Student: The target is the archaeal large ribosomal subunit protein uL11: MKKKGDNMADTVEVLVEGGKATPGQPLGPALGPLGVNIPQIVGAINEKTKAFDGMKVPVKIIIDKDKNFEIKVGTPPTSSLVTKELGIEKGSGSTKADKVGDLKIEQVVKIAQMKGDSLMGKDVKMRSLEVIGTCDSMGVTIDGKEPRAIRKDILDGAYDQAFVE

The starting minibinder is: SDELEREFRAINRFLAAALELELDEEEFVRKFRRYFRDSRRLLRRLEREGREKLYRMVKEHYDLYREYYREELEEYRRERRRQ

The two are predicted to dock like this:
């Protein structure tokens, strides 16, 4: 369905490496035909994403009919935050899927806090369970335990101390 | 939109299309030389006609791409000179 009420707006959605957006691909080809100020957009993306150095960050660029722009920066995918905490480079993870790694529960909580409202859980404990679900699909253990096992222990209250301030 | 603004958009479309292609080094340099030449010609027209806002936008694009691809263009020139 065509976007209503905000007619004439163009939207470009890309993943960029934080702080390292360039006028080459993919931004140049995506933005060039729109007649927008590419230097300003690239600069604004880099300023807004420099806190995410080393991570792919989703960025939405909203362009109105007057060629003004708004940049909305998403949080990195949970899987990217997990690989960063493990110290695994993105390109090598697929060949080593069987031995991806182990996180401490404290690192899971850290990721949950960084994701914040991007996750569905209402508190840090429930958000940590969401992160553990991602770890499960990635082959990552927590405190040496399988994700399904530690999830059960968390729901039973065995790790409540980890979710306290 | 006026003729000069349309020319700027045509130049941007040319570059966008070139950036999507897998070009060899010689073709890449040729496309960028055309982009820079067309941009310089447009800048001279914009300056003569007092189009300060559009001039600044075209100049910013020109400078951005010239700097971003500086090393590739200089490396190509060095390789040709040694042949």
């Amino acid at each position: 369905m065509k976007k209503k009420g905000d007619n004439m707006a163009d939207t470009v959605e890309v993943l960029v490496e934080g702080g390292k957006a360039t006028p080459g691909q993919p931004l140049g080809p995506a933005l060039g035909p729109l007649g927008v100020n590419i230097p300003q957009i690239v600069g604004a993306i880099n300023e807004k994403t420099k806190a995410f150095d080393g991570m792919k960050v989703p960025v939405k660029i909203i362009i109105d009919k007057d060629k003004n722009f708004e940049i909305k920066v998403g949080t990195p995918p949970t899987s990217s935050l997990v690989t960063k905490e493990l110290g695994i480079e993105k390109g090598s993870g697929s060949t080593k899927a069987d031995k991806v790694g182990d996180l401490k529960i404290e690192q899971v909580v850290k990721i949950a806090q960084m994701k914040g409202d991007s996750l569905m859980g209402k508190d840090v404990k429930m958000r940590s369970l969401e992160v553990i679900g991602t770890c499960d699909s990635m082959g990552v253990t927590i405190d040496g335990k399988e994700p399904r096992a530690i999830r059960k222990d968390i729901l039973d209250g065995a790790y409540d101390q980890a979710f306290v301030e | 939109s006026d003729e000069l603004e349309r020319e700027f958009r045509a130049i941007n479309r040319f570059l966008a299309a070139a950036l999507e292609l897998e070009l060899d080094e010689e073709e890449f340099v040729r496309k960028f030389r055309r982009y820079f030449r067309d941009s310089r010609r447009l800048l001279r027209r914009l300056e003569r006609e007092g189009r300060e806002k559009l001039y600044r936008m075209v100049k910013e694009h020109y400078d951005l791409y010239r700097e971003y691809y500086r090393e590739e263009l200089e490396e190509y020139r060095r390789e040709r000179r040694r042949q």

Tutor: Every structure and every shift in binding discussed here is a computed prediction, unconfirmed by measurement.

Student: What happens with the binder swaps R9->Y, E60->R and Y65->D? On helix 1, R9 sits near the target's like-charged K67. On helix 3, E60 rests against target P39, while Y65 covers P23 and hydrogen-bonds to its backbone.

Tutor: This design ranks far lower and has no reliable docked structure. Trading an aromatic ring for a charge beside a proline may be costly, but the three effects cannot be separated.

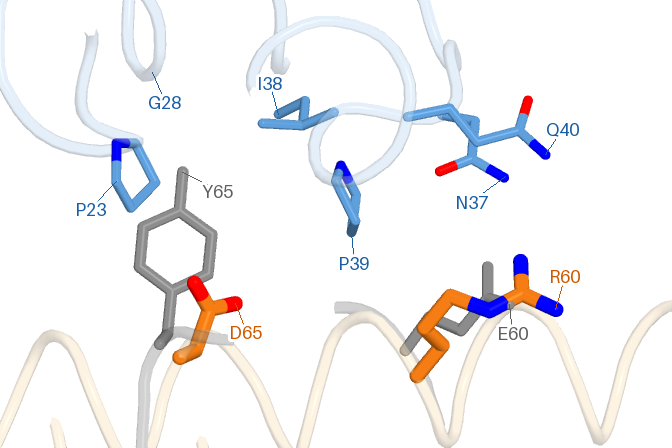
E60->R and Y65->D are overlaid on the earlier pose near target P23, I38 and P39, with old side chains gray, new ones orange and target residues blue. Each close-up shows one of several predicted models, with close polar atoms joined by dashes; the text follows the consensus of the predictions, so the two can differ.

Student: What about N12->G? That helix 1 asparagine lies against target G32.

Tutor: It is predicted to weaken binding, and the binder's placement becomes uncertain. In this sequence, losing the side chain may cost a useful contact, or glycine may loosen the helix.

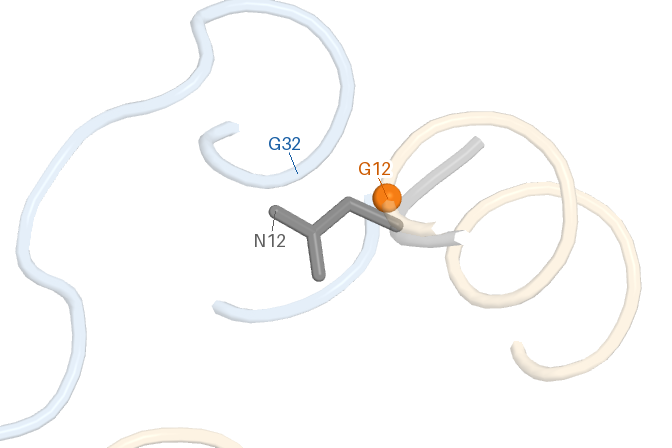
N12->G is shown beside target G32.

Student: On helix 3, H61 hydrogen-bonds to the backbone of target V36 and I38 and touches N37, I38 and P39. How does H61->N do?

Tutor: It ranks higher and becomes the parent sequence. N61 keeps the backbone bonds and the I38 contact. Binder F8 now meets target G35, N12 bonds to the G32 backbone and M57 reaches V36, while E60 leaves P39. The compact amide probably satisfies the same backbone groups while letting the helices settle more snugly.

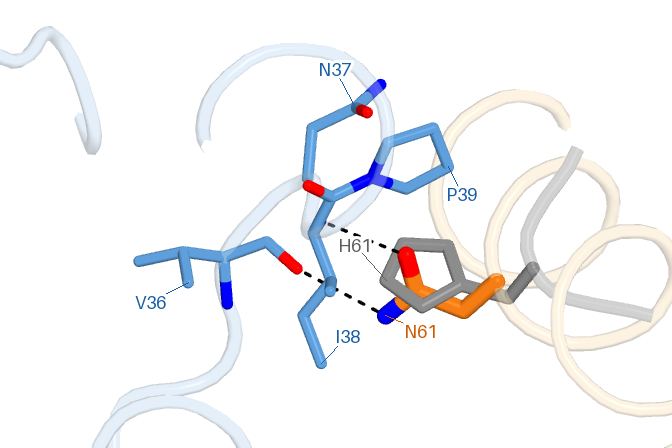
H61->N is shown with target V36, N37, I38 and P39.

Student: And S1->P, R13->K and E60->D? S1 makes no lasting target contact, R13 leans on target P33, and E60 now hydrogen-bonds to N37.

Tutor: The ranking is essentially unchanged, so the parent sequence stays. Binder P1 remains free, K13 still meets P33, and D60 keeps the N37 bond while touching P39. L19 also gains contact with target G28. The interface swaps retain their charges, which may explain the tolerance.

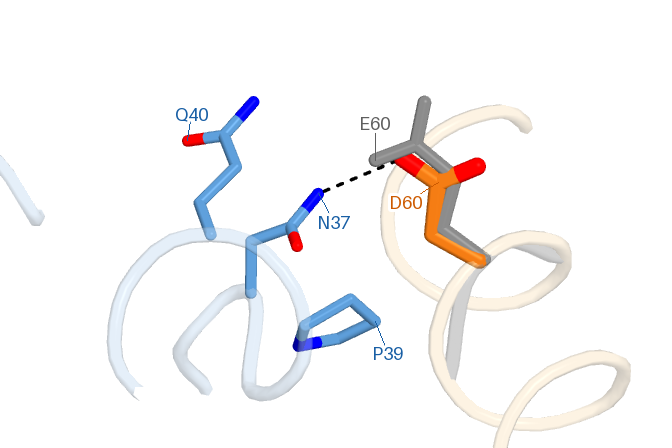
E60->D is shown near target N37, P39 and Q40.

Student: How does E60->T fare, replacing the glutamate bonded to target N37?

Tutor: The design is predicted to bind far more weakly, with no dependable pose. Threonine may be too short to replace the carboxylate's bond, and its branching near the backbone suits helices poorly.

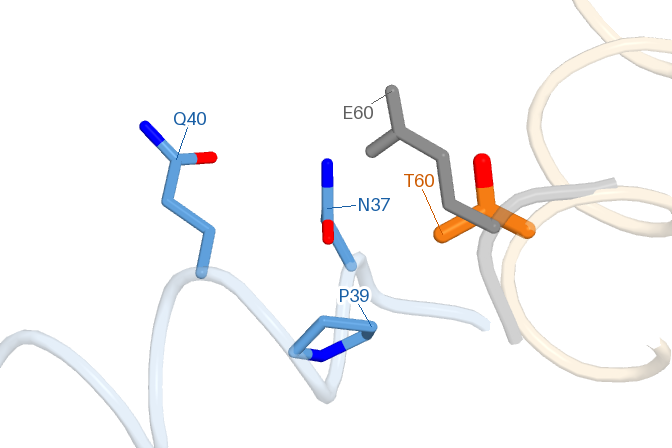
E60->T is shown near target N37, P39 and Q40.

Student: Consider F8->L, E20->I and N61->S. F8 touches target G35, E20 touches P29, and N61 bonds to the V36 and I38 backbone.

Tutor: Together they rank much lower, and the complex is not confidently placed. Serine probably cannot reproduce the amide's bonding, though either helix 1 swap could also contribute.

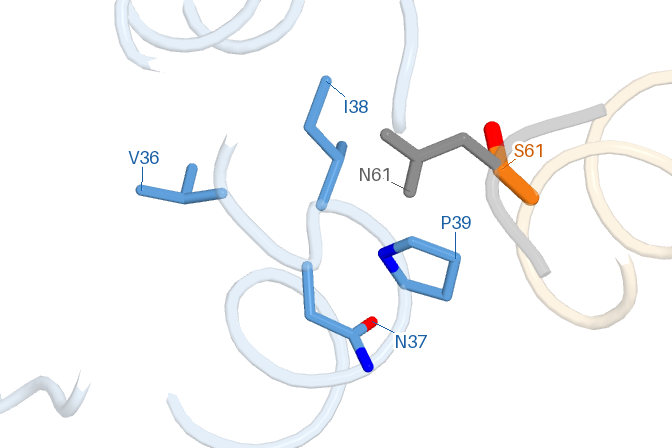
N61->S is shown with target V36, N37, I38 and P39.

Student: What of F8->A, R13->Q and Y68->N? F8 lies on target G35, R13 on P33, and Y68, on helix 3, against T22 and P23.

Tutor: These are predicted to weaken binding greatly, leaving no trustworthy arrangement. Two aromatic rings disappear at once, plausibly removing packing surface, but no single swap can be blamed.

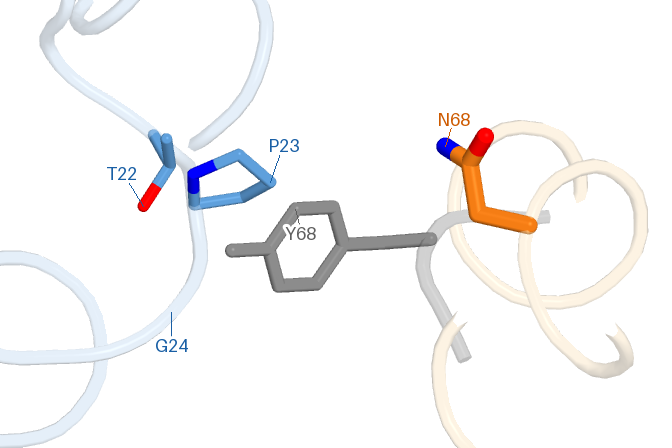
Y68->N is shown with target T22, P23 and G24.

Student: Suppose the only swap is Y68->L, at that same contact with target T22 and P23?

Tutor: It ranks far lower, and docking is uncertain. Being hydrophobic is evidently not enough here. A flat ring may fit against proline in a way that branched leucine cannot.

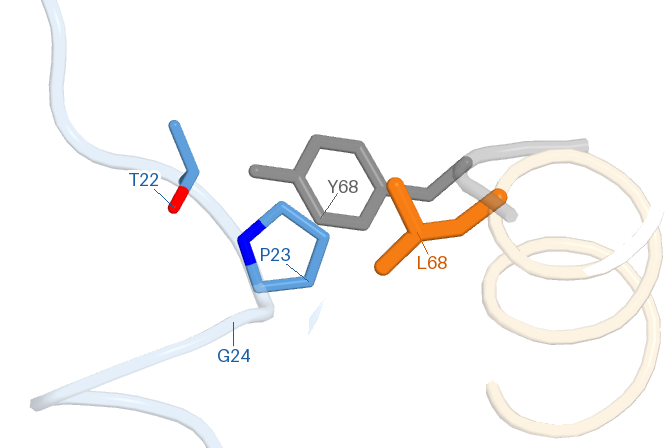
Y68->L is shown with target T22, P23 and G24.

Student: And Y68->A, putting a methyl group where the ring meets target T22 and P23?

Tutor: Binding is predicted to weaken, though less than with leucine. A68 still touches P23 but loses T22. Perhaps alanine simply gives up surface whereas leucine also fits awkwardly. The parent sequence keeps tyrosine.

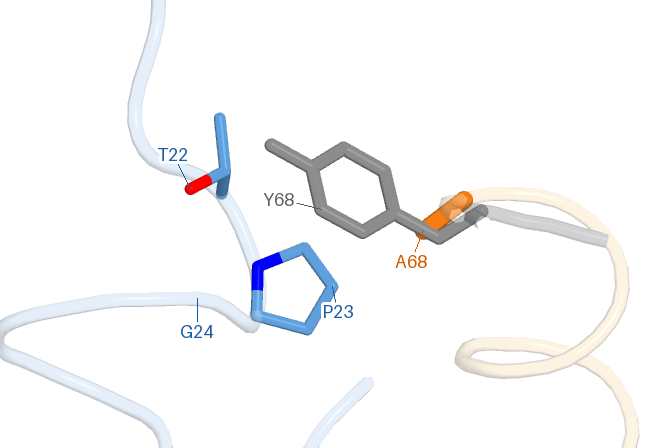
Y68->A is shown with target T22, P23 and G24.

Student: How about R9->Y, E49->A and E60->D? R9 is near target K67, E49 on helix 2 has no persistent target contact, and E60 bonds to N37.

Tutor: This design is predicted to bind more tightly, and all three swaps enter the parent sequence. Y9 lies against target P33 and G35, D60 keeps the N37 bond, and A49 stays clear. Binder L19 gains G28, while R13 loses P33. Replacing charge repulsion with ring packing is a plausible reason, though no swap is isolated. R9->Y also appeared in the first design, so it cannot guarantee a gain.

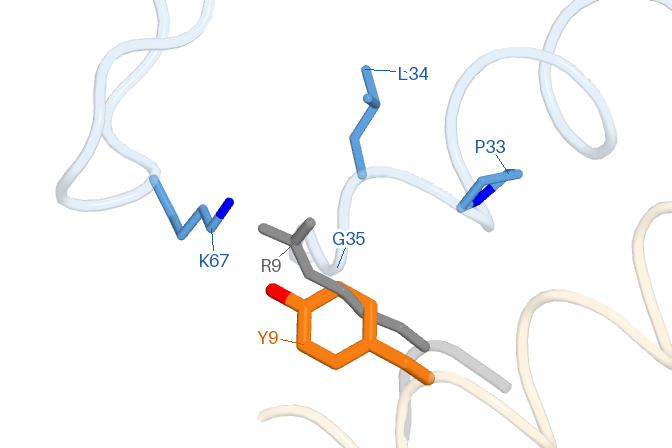
R9->Y is shown with target P33, L34, G35 and K67.

Student: What do Y9->F and N61->Q do? Y9 covers target P33 and G35, and N61 holds the V36 and I38 backbone.

Tutor: The ranking drops sharply. F9 retains only G35, and Q61 touches P39 without the backbone bonds. Binder F8 loses G35, and the bonds from N12 to G32 and D60 to N37 vanish. Glutamine's extra carbon may push its amide out of position and shift the binder, although the missing tyrosine hydroxyl could matter too.

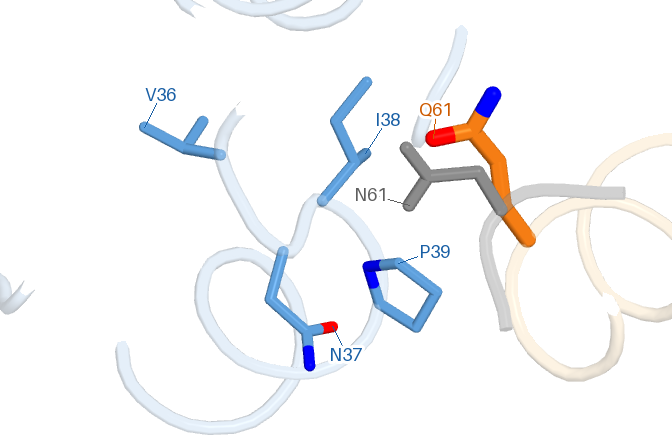
N61->Q is shown with target V36, N37, I38 and P39.

Student: Take L19->V, Y65->Q and Y68->F. L19 lies over target G28 and P29, with a backbone hydrogen bond to Q25. Y65 contacts P23 and I38 and bonds to the P23 backbone. Y68 contacts T22 and P23, here bonding to T22.

Tutor: Much weaker binding is predicted, and no pose is convincing. A shorter side chain, a lost ring and a lost hydroxyl could each erode the grip around P23 and P29. Their shares are unknown.

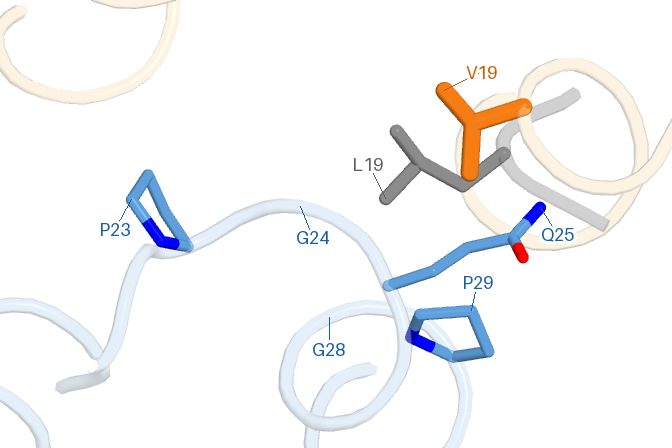
L19->V is shown with target P23, G24, Q25, G28 and P29.

Student: And V58->A, at a helix 3 position without steady target contact?

Tutor: It ranks about level and is not carried forward. A58 makes no steady contact either, so this position seems to contribute little directly.

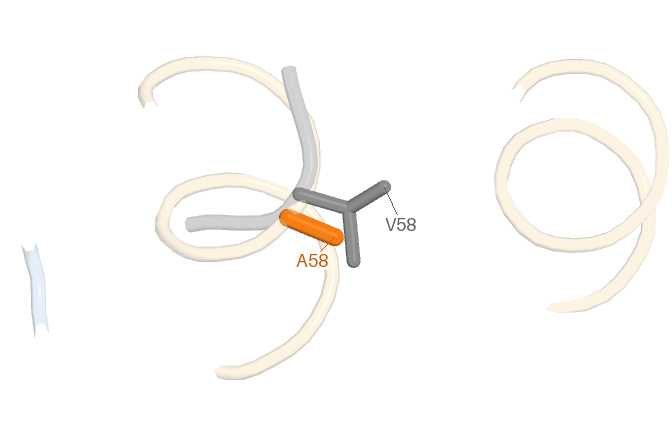
V58->A is shown with no target residue close enough to draw.

Student: What about A16->G? This helix 1 alanine nestles against target P29 and P33.

Tutor: That is predicted to weaken binding severely. G16 only grazes P29, Y9 loses target P33, and N12 loses its bond to G32. The methyl group probably fills the space between the prolines and steadies the helix.

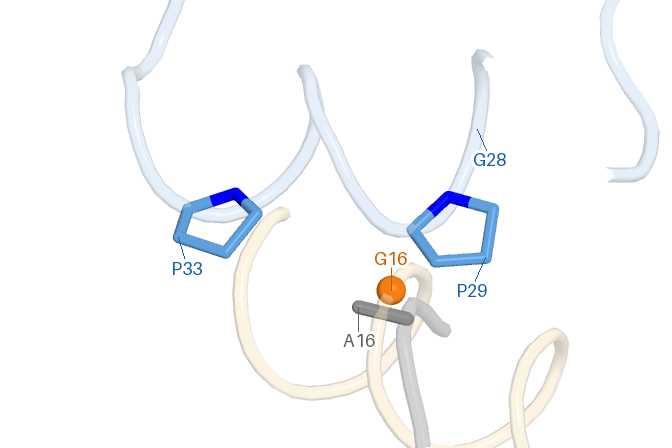
A16->G is shown with target G28, P29 and P33.

Student: How do N12->G and E72->Q fare together? N12 touches target G32 and bonds to its backbone, while E72 on helix 3 has no regular target contact.

Tutor: The design ranks higher and becomes the parent sequence. G12 just brushes G32 and P33, and Q72 stays free. Binder Y9 moves from target P33 to L34, R13 regains P33, D60 packs against N37, and Y68 loses its packing on T22. Glycine may let the helix settle differently, but it ranked lower alone in the starting sequence. Either the changed surroundings or E72->Q could account for the reversal.

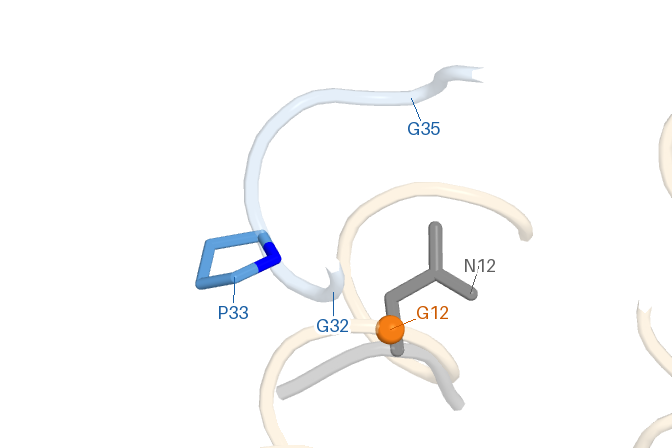
N12->G is shown with target G32, P33 and G35.

Student: What about E20->W, D60->M and L64->V? E20 touches target P29 and has a backbone bond to Q25. D60 bonds to N37, and L64 on helix 3 contacts P23, I38 and P39.

Tutor: This design is predicted to bind more weakly. W20 scarcely reaches Q25, M60 touches N37 and P39 without a hydrogen bond, and V64 loses I38. The added hydrophobic bulk apparently fails to repay the lost bonds and packing.

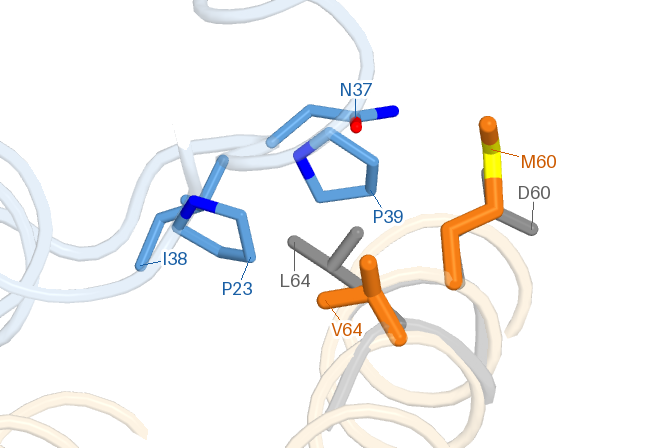
L64->V and D60->M are shown with target P23, N37, I38 and P39.

Student: And Y9->L? The tyrosine now rests on target L34 and G35 and hydrogen-bonds to K67.

Tutor: Predicted binding hardly changes, so the parent sequence keeps Y9. L9 only skims P33, L34 and G35, and the contacts do not explain why that costs so little. Avoiding a positive charge near K67 may matter more than having the ring.

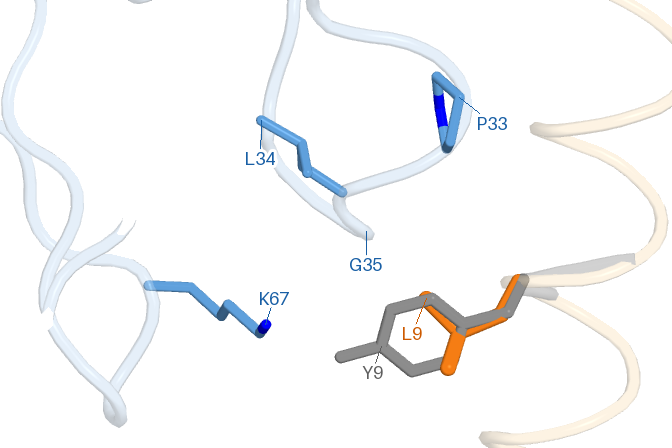
Y9->L is shown with target P33, L34, G35 and K67.

Student: Which design is best overall?

Tutor: It carries R9->Y, N12->G, E49->A, E60->D, H61->N and E72->Q, ranks far higher than the start, and has a confidently predicted interface. Its sequence is: SDELEREFYAIGRFLAAALELELDEEEFVRKFRRYFRDSRRLLRRLERAGREKLYRMVKDNYDLYREYYREQLEEYRRERRRQ

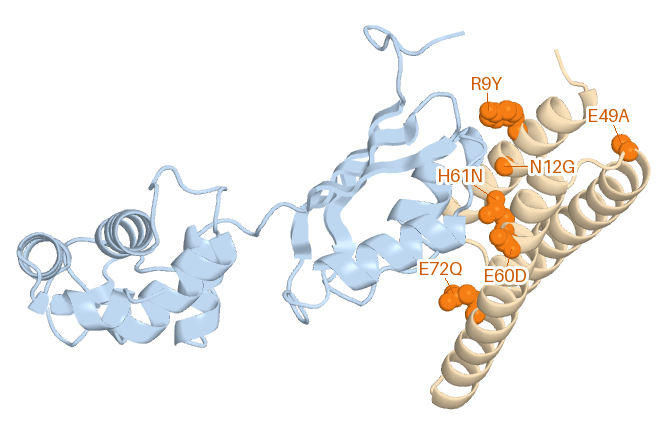
The final complex shows the target in pale blue and the binder in pale orange, with side chains that differ from the start as orange spheres.

Student: What does this target want from a binder?

Tutor: The predictions favor two helices fitted closely against its prolines, glycines and exposed backbone. On binder helix 1, they favor alanine at 16 against target P29 and P33, and an uncharged tyrosine or leucine at 9 near K67. F8 on G35, R13 on P33, and L19 and E20 on P29 complete that face, though their individual importance is unresolved. Glycine at 12 appears to depend on context.

On helix 3, they favor asparagine at 61 for the target's V36 and I38 backbone, an acidic residue at 60 for N37, and tyrosine at 68 against P23. M57 contacts V36 and N37, while L64 and Y65 cover P23 and I38.

The predictions argue against glycine at 16, threonine at 60, and leucine or alanine at 68. Serine or glutamine at 61 and losing the ring at 65 also look unfavorable, though those appear only alongside other swaps.